# Minibinder designs against a Desulfobacteraceae bacterium thioesterase

Target thioesterase: MLKEMSAKEPFTRLLDIKTLEVKAGYARVQAKIVKDMLNIHSITHGGALFGLVDEAFELASNSHGRVALALNMNITFFASTGEGDVLTAEAKEVFRSNRTATYQIDVTKGEENLIAKCQALVYRKRQPLPGLEEGDKT

Starting binder: GRPARLARAANRIIAAFKRGDDERVDRILAENPSFSQDEFYAGSTDQLGEQEGEDEVIEIMRRLSQLIPQHFQARAARAAQ

Modelled complex:
């Protein structure tokens, strides 16, 4: 369900993001950096990196079947990347309560090259996602 | 018990936060060393949700999330000394 919804999202297609895994509180997505994603210095645009982060975060935070609204997201960039690099964003739930949850999203190149980290706080609305069973009801 | 203590601490933090009373926020956090930042967010949304509309809770929590982390950092730094 979420994987199919992600594949239909225009933004996901614009960045050619592939969903590798989605499960409760977790998602892993991947994209190859192409020329159209570069900034004026010919390195990967911060917006493209954040787009990849946001997709992983969106899948993980909505994985419980409730609408999740981002309250705060903080990203730190550790290294530059460029055309041809294959980047993976991995979102992990750190904490979940009735109305809040927090996520850590890491972007890597390969297995051990940390590119960026993002921390996200969400408000968990009572509204269910369309077409998903209520998996995390209060 | 722990849920009742969290509720009281969250209410006190929200009140101090709304007044801009940073010293009181720090004091309340020092009095509650076992409660994490995530627990205070959860407790705060529970308390605010009893009295405020959803949009207002979201707005307050956005502001809280901008400022509260430094108070938790200060608590951790004082505990390490």
């Amino acid at each position: 369900m979420l994987k199919e919804m992600s594949a239909k999202e225009p933004f996901t297609r614009l960045l050619d993001i592939k969903t590798l895994e989605v499960k409760a509180g977790y998602a892993r997505v991947q994209a190859k950096i192409v020329k159209d994603m570069l900034n004026i210095h010919s390195i990967t645009h911060g917006g493209a990196l954040f787009g990849l982060v946001d997709e992983a975060f969106e899948l993980a935070s909505n994985s419980h079947g409730r609408v999740a609204l981002a309250l705060n997201m903080n990203i730190t960039f550790f290294a530059s990347t460029g055309e041809g690099d294959v980047l993976t964003a991995e979102a992990k739930e750190v904490f979940r309560s009735n109305r809040t949850a927090t996520y850590q999203i890491d972007v890597t190149k390969g297995e051990e090259n940390l590119i960026a980290k993002c921390q996200a706080l969400v408000y968990r609305k009572r509204q269910p996602l369309p077409g998903l069973e209520e998996g995390d009801k209060t | 018990g722990r849920p009742a203590r969290l509720a009281r601490a969250a209410n006190r933090i929200i009140a101090a936060f709304k007044r801009g009373d940073d010293e009181r926020v720090d004091r309340i956090l020092a009095e509650n060393p076992s409660f994490s930042q995530d627990e205070f967010y959860a407790g705060s949304t529970d308390q605010l949700g009893e009295q405020e509309g959803e949009d207002e809770v979201i707005e307050i929590m956005r502001r809280l999330s901008q400022l509260i982390p430094q108070h938790f950092q200060a608590r951790a730094a004082r505990a390490a000394q």

All structures and binding outcomes here are computed predictions, and none comes from an experiment.

Design 1. The edit is Ile58 to Met, in the binder's fourth helix, where Ile58 rests against target Leu69 and Tyr123. The variant is predicted to have lower affinity than its parent, the starting binder, and is dropped. Methionine keeps Tyr123 but trades Leu69 for Leu71, and binder Ser65 loses its hydrogen bond to target Asn72. The branched isoleucine may fit this hydrophobic patch more snugly.

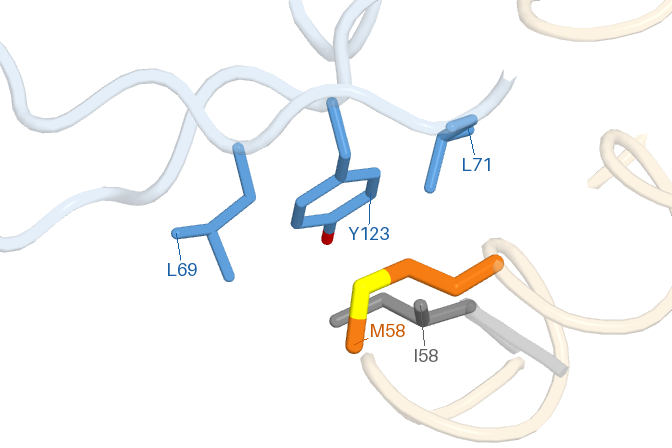
Ile58 to Met, with the old side chain in gray, the new one in orange, and target Leu69, Leu71 and Tyr123 in blue. In every panel, a dashed line is a polar contact in that particular model; the text follows the consensus of the predictions, so the two can differ.

Design 2. Arg62 to Gln and Ser65 to Ala are made together in helix 4. Arg62 touches target Leu71 and hydrogen-bonds to the backbone of target Ala70, while Ser65 bonds to target Asn72. With both edits in place, predicted binding is about the same, and the parent stays. Gln62 only grazes Leu71, and Ala65 makes a backbone hydrogen bond with Asn72. Neither original side chain appears indispensable, though the edits could offset each other.

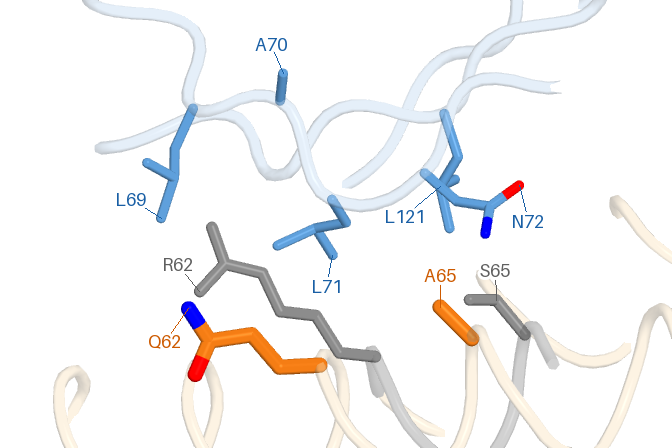
Arg62 to Gln and Ser65 to Ala, near target Ala70, Leu71 and Asn72.

Design 3. Helix 3 receives Phe40 to Ile and Tyr41 to Ile. Phe40 has no lasting contact with the target, and Tyr41 lies against target Leu121. The pair boosts predicted binding, and this design becomes the parent. Ile41 still meets Leu121 and Ile40 stays off the target, so the contacts neither explain the gain nor assign it to one edit.

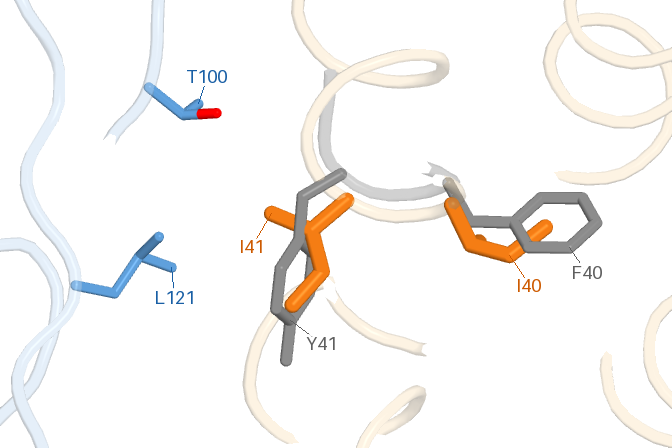
Phe40 to Ile and Tyr41 to Ile, with target Thr100 and Leu121.

Design 4. The edits are Ala42 to Ser and Ser65 to Gln. Ala42, in helix 3, touches target Phe95, and Ser65 bonds to target Asn72. The predicted verdict is strongly destabilizing for binding, and both are dropped. Ser42 bonds to target Thr100, and Gln65 to the backbone of target Leu71. Binder Asp38 loses its hold on target Phe95 and Thr102, and binder Asp46 loses its salt bridge to target Arg99. The new bonds may come at the price of a shifted helix 3, with either edit responsible.

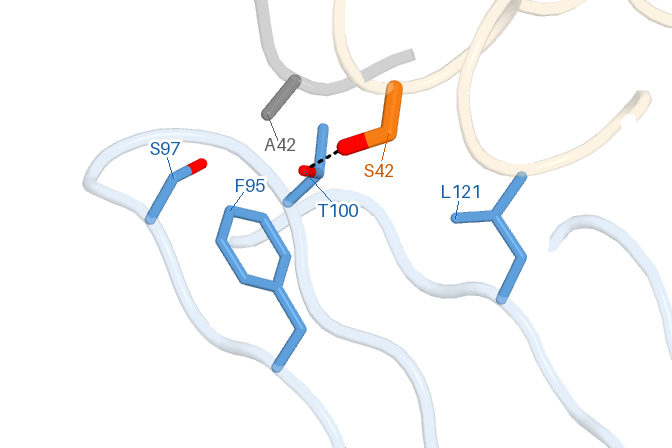
Ala42 to Ser, with target Phe95, Ser97 and Thr100.

Design 5. Pro69 to Tyr replaces a helix 4 residue that makes no regular contact with the target. Once the binder acquires it, the complex is predicted to be more stable, and the edit is carried forward. Tyr69 leans on target Asn72 and hydrogen-bonds to it. It probably helps by extending the interface, and removing a proline may also steady the helix.

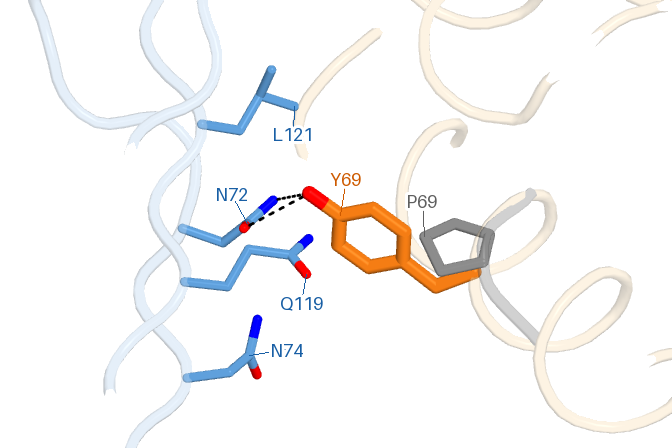
Pro69 to Tyr, near target Asn72, Asn74 and Gln119.

Design 6. Ile41 to Leu alters a binder side chain that touches target Leu121. Against the target, the variant is predicted to perform worse than the parent and is set aside. Leucine still reaches Leu121, but binder Tyr69 moves from target Asn72 to Asn74, and other contacts rearrange. The two side chains are equal in size, so shape may matter here.

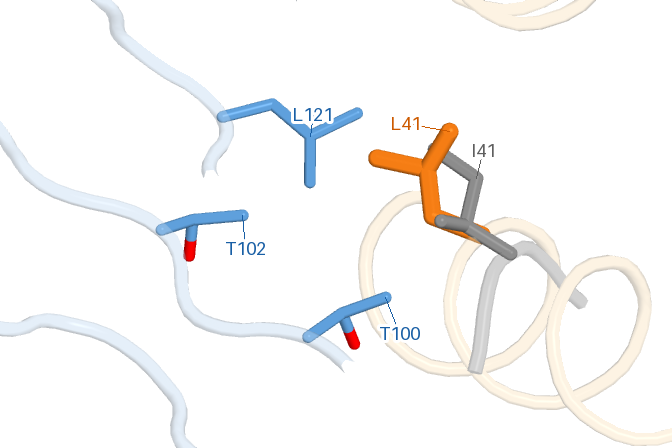
Ile41 to Leu, with target Thr100, Thr102 and Leu121.

Design 7. The edit is Thr45 to Ile, in helix 3, where threonine nestles against target Arg99, Thr100 and Tyr123. It is predicted to lower affinity sharply and is discarded. Isoleucine touches the same three residues, while binder Glu54 loses contact with target Lys125. The contacts say little about so large a drop, but this partly polar spot may prefer the smaller side chain and its hydroxyl.

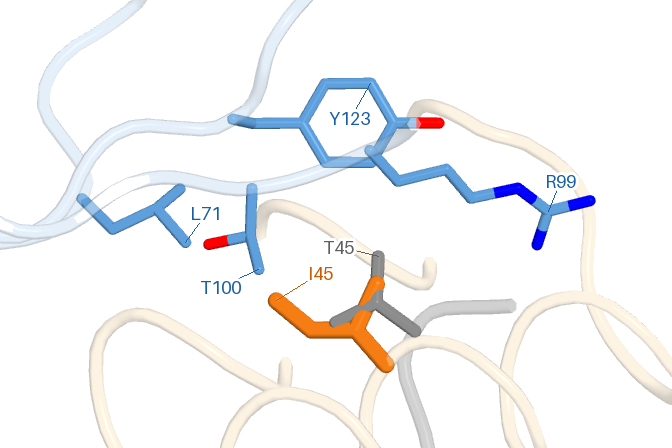
Thr45 to Ile, with target Arg99, Thr100 and Tyr123.

Design 8. Glu50 to Asp is paired with Ser65 to Tyr. Glu50, in helix 3, just brushes target Arg99, and Ser65 bonds to target Asn72. With these in place the binder is expected to bind worse, so the parent stands. Asp50 remains marginal. Tyr65 bonds to Asn72 and also touches target Leu121, but binder Tyr69 loses Asn72. The two rings may compete for space, although neither edit is tested alone.

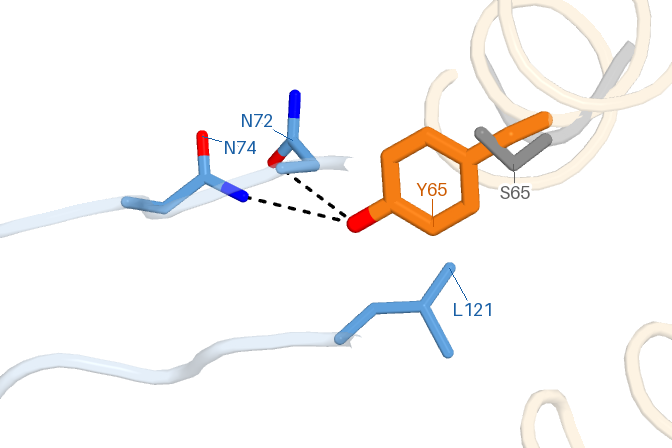
Ser65 to Tyr, with target Asn72, Asn74 and Leu121.

Design 9. The edits are Ile41 to Tyr and Gly53 to Pro. Ile41 touches target Leu121, while Gly53 sits in a binder loop with no consistent target contact. Together they boost predicted binding and give the new parent. The restored Tyr41 spans target Thr102 and Leu121. Binder Gln37 and Glu54 gain hydrogen bonds to target Gln119 and Tyr123, respectively, and binder Tyr69 leaves target Asn72. Pro53 stays off the target but may stiffen the loop, so the credit cannot be divided.

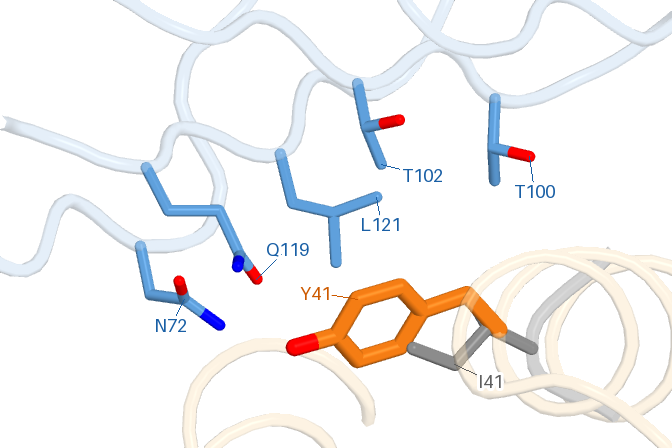
Ile41 to Tyr, with target Thr102, Gln119 and Leu121.

Design 10. Ser65 to Thr adds a methyl group to the binder residue that bonds to target Asn72. The predicted verdict is strongly destabilizing, and serine stays. Thr65 touches target Leu121 in place of bonding to Asn72, and binder Arg62 loses its bond to target Ala70. Since alanine is tolerated in design 2, crowding is a likelier cause than the lost serine bond alone.

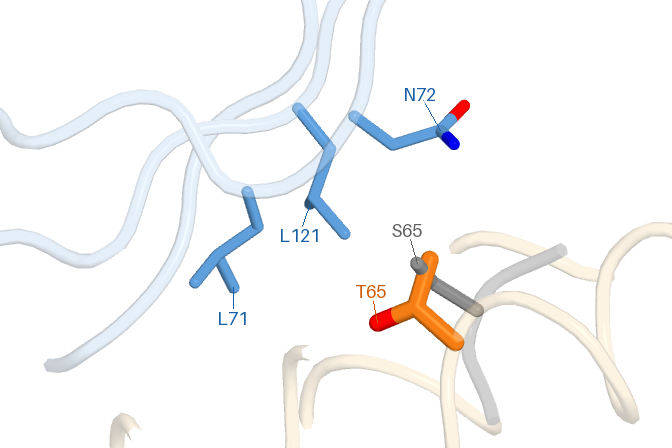
Ser65 to Thr, with target Leu71, Asn72 and Leu121.

Design 11. The edit is Tyr69 to Ile, at a binder ring that now lies against target Asn74 and Gln119. The resulting complex is predicted to be less stable, and the parent is kept. Isoleucine only skims target Asn72 and Asn74. Binder Gln37 and Gln66 lose their bonds to Gln119 and Asn74, respectively, suggesting that the ring supports its polar neighbors.

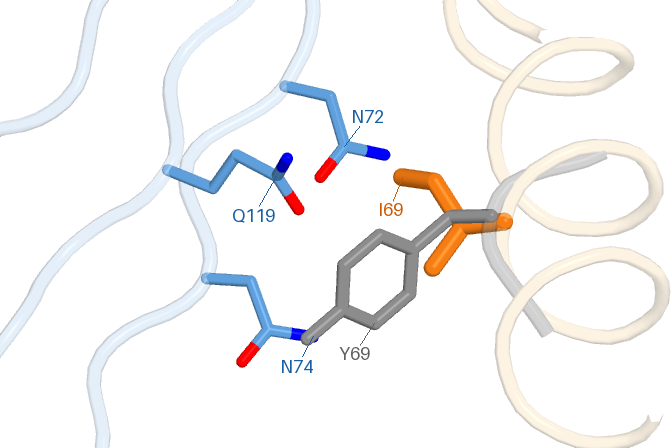
Tyr69 to Ile, with target Asn72, Asn74 and Gln119.

Design 12. Asp38 to Phe comes with Ser65 to Val. Asp38, in helix 3, touches target Phe95 and hydrogen-bonds to target Thr102, while Ser65 bonds to target Asn72. The variant is predicted to perform far worse than the parent and is dropped. The model cannot place this binder reliably, so its contacts are unknown. Both edits swap a polar group for hydrophobic bulk, and either could disrupt the fit.

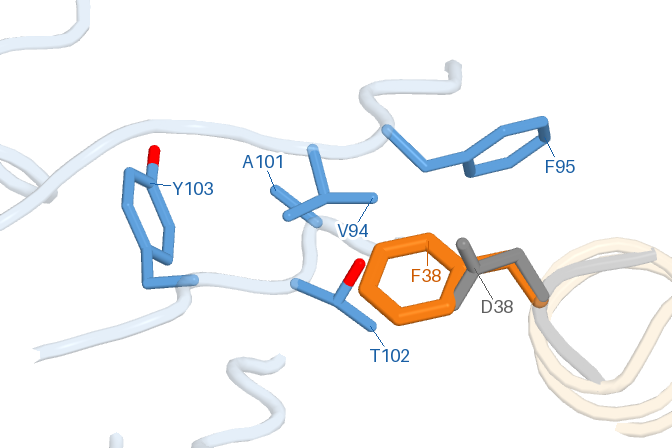
Asp38 to Phe, laid onto the parent's pose near target Phe95 and Thr102.

Design 13. Glu54 to Trp replaces a helix 4 residue that touches and hydrogen-bonds to target Tyr123. It is predicted to be strongly affinity-lowering and is not kept. Tryptophan lies on target Leu69 instead, binder Ile58 loses that same leucine, and the salt bridge from binder Asp46 to target Arg99 breaks. The large ring probably displaces its neighbor while giving up a useful polar contact.

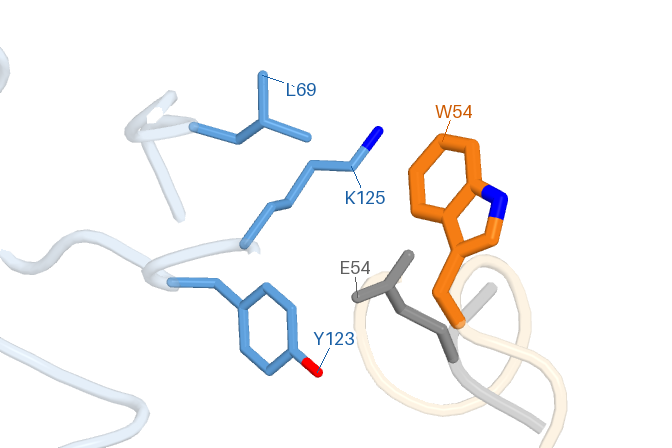
Glu54 to Trp, with target Leu69, Tyr123 and Lys125.

Design 14. The edit is Val57 to Gly, in helix 4, where valine presses against target Tyr123. With it in place the binder is expected to bind far worse, so valine stays. Glycine makes no steady contact there. It likely leaves a gap beside the aromatic ring and may loosen the helix as well.

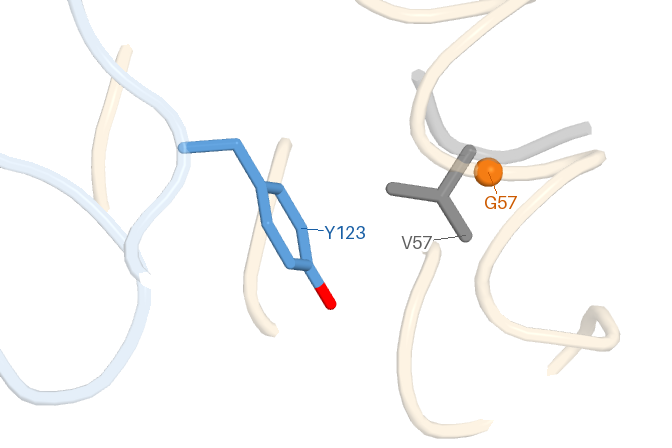
Val57 to Gly, beside target Tyr123.

Design 15. Gln66 to Ile and Tyr69 to Phe both fall in helix 4. Gln66 bonds to target Asn74, and Tyr69 touches target Asn74 and Gln119. The edits reduce predicted binding and are dropped. Ile66 hardly reaches target Asn72, and Phe69 keeps Asn74 but not Gln119. This amide-rich surface may prefer the lost polar groups, though their separate contributions are unknown.

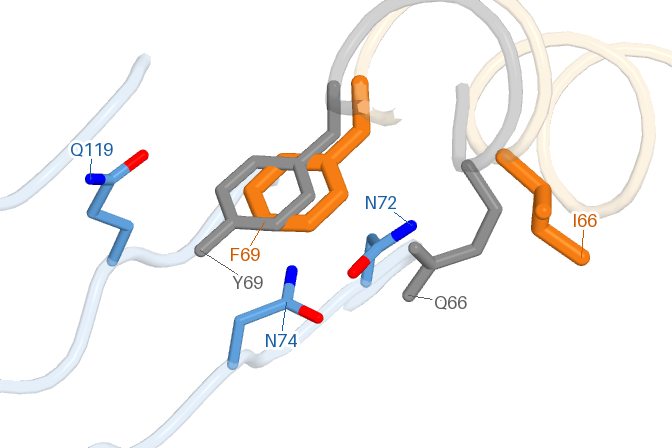
Gln66 to Ile and Tyr69 to Phe, with target Asn72, Asn74 and Gln119.

Design 16. Gln66 to Asn and Tyr69 to Asp shorten the same two binder contacts with target Asn74. The predicted verdict is destabilizing, and the parent remains. Asp69 bonds to target Asn72 and Asn74, but Asn66 only brushes Asn72, and binder Ile58 loses target Leu69. Polarity alone apparently does not make up for the shorter reach.

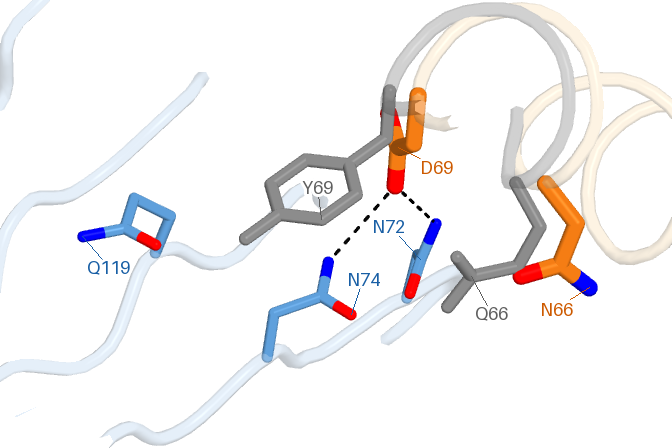
Gln66 to Asn and Tyr69 to Asp, with target Asn72, Asn74 and Gln119.

Design 17. Arg62 to Glu reverses the charge of a binder residue that covers target Leu69 and Leu71 and bonds to the backbone of target Ala70. The complex is predicted to be much less stable, and arginine stays. Glutamate retains only a faint contact with Leu71. Glutamine loses similar contacts in design 2 at no net cost, so a negative charge near the backbone carbonyl may be the problem.

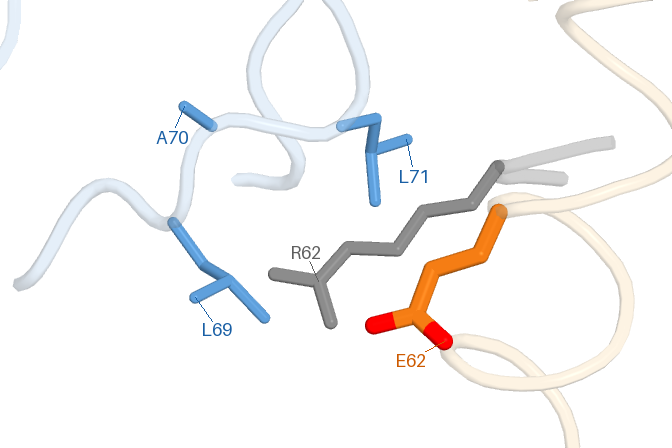
Arg62 to Glu, with target Leu69, Ala70 and Leu71.

Design 18. The edit is Ala42 to Gln, where the binder's alanine now only grazes target Phe95, Ser97 and Thr100. The variant is predicted to perform on par with the parent and is not carried forward. Glutamine settles against Phe95 and Ser97. There seems to be room for a longer side chain, but little reward for it.

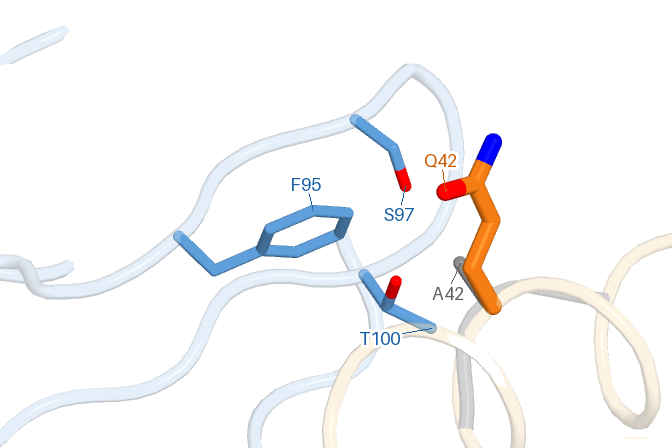
Ala42 to Gln, with target Phe95, Ser97 and Thr100.

Design 19. Arg24 to Gln accompanies Tyr69 to Ser. Arg24, in helix 2, has no regular target contact, while Tyr69 rests on target Asn74 and Gln119. The pair is predicted to lower affinity and is dropped. Gln24 stays off the target, Ser69 scarcely meets target Asn72 and Asn74, and binder Gln37 and Gln66 lose their hydrogen bonds. The resemblance to design 11 suggests the missing ring matters, though the edit at 24 may contribute.

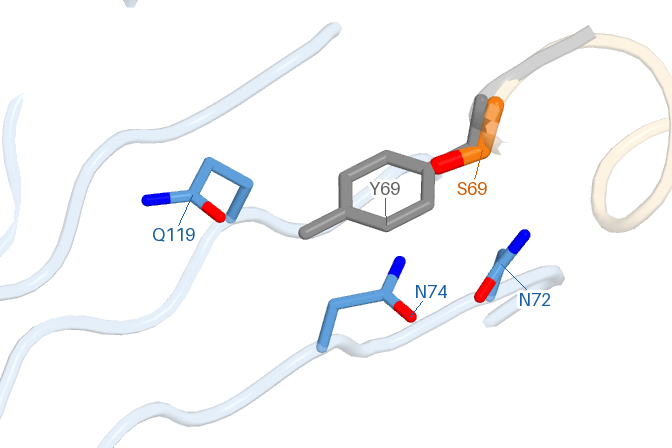
Tyr69 to Ser, with target Asn72, Asn74 and Gln119.

The best overall is design 9, which has a confidently modelled interface and is predicted to bind far better than the starting binder. Its net edits are Phe40 to Ile, Gly53 to Pro and Pro69 to Tyr.

Final binder: GRPARLARAANRIIAAFKRGDDERVDRILAENPSFSQDEIYAGSTDQLGEQEPEDEVIEIMRRLSQLIYQHFQARAARAAQ

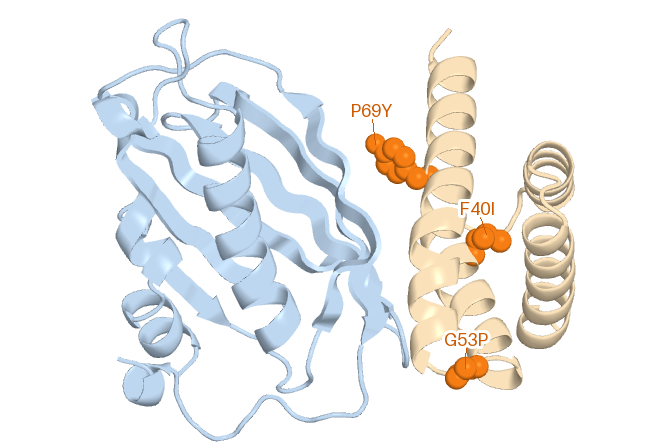
The final complex, with the target in pale blue, the binder in pale orange and the side chains that differ from the start as orange spheres.

The predictions favor a binder that lays helices 3 and 4 across the target's strands. Hydrophobic binder residues Val57, Ile58 and Met61 together cover target Leu69, Leu71 and Tyr123, and binder Tyr41 covers target Thr102 and Leu121, although isoleucine also serves at 41. Polar binder residues surround them: Gln37 meets target Gln119, Asp38 meets Thr102, Thr45 and Asp46 meet Arg99, Glu54 meets Tyr123, and Arg62 meets the Ala70 backbone. Near target Asn72 and Asn74, the favored binder has a small residue at 65, glutamine at 66 and tyrosine at 69.

The predictions disfavor anything larger than serine at binder position 65, hydrophobic bulk at 45 or 54, glycine at 57, methionine at 58, leucine at 41 and a negative charge at 62. Added contacts bring little predicted benefit when they displace existing ones.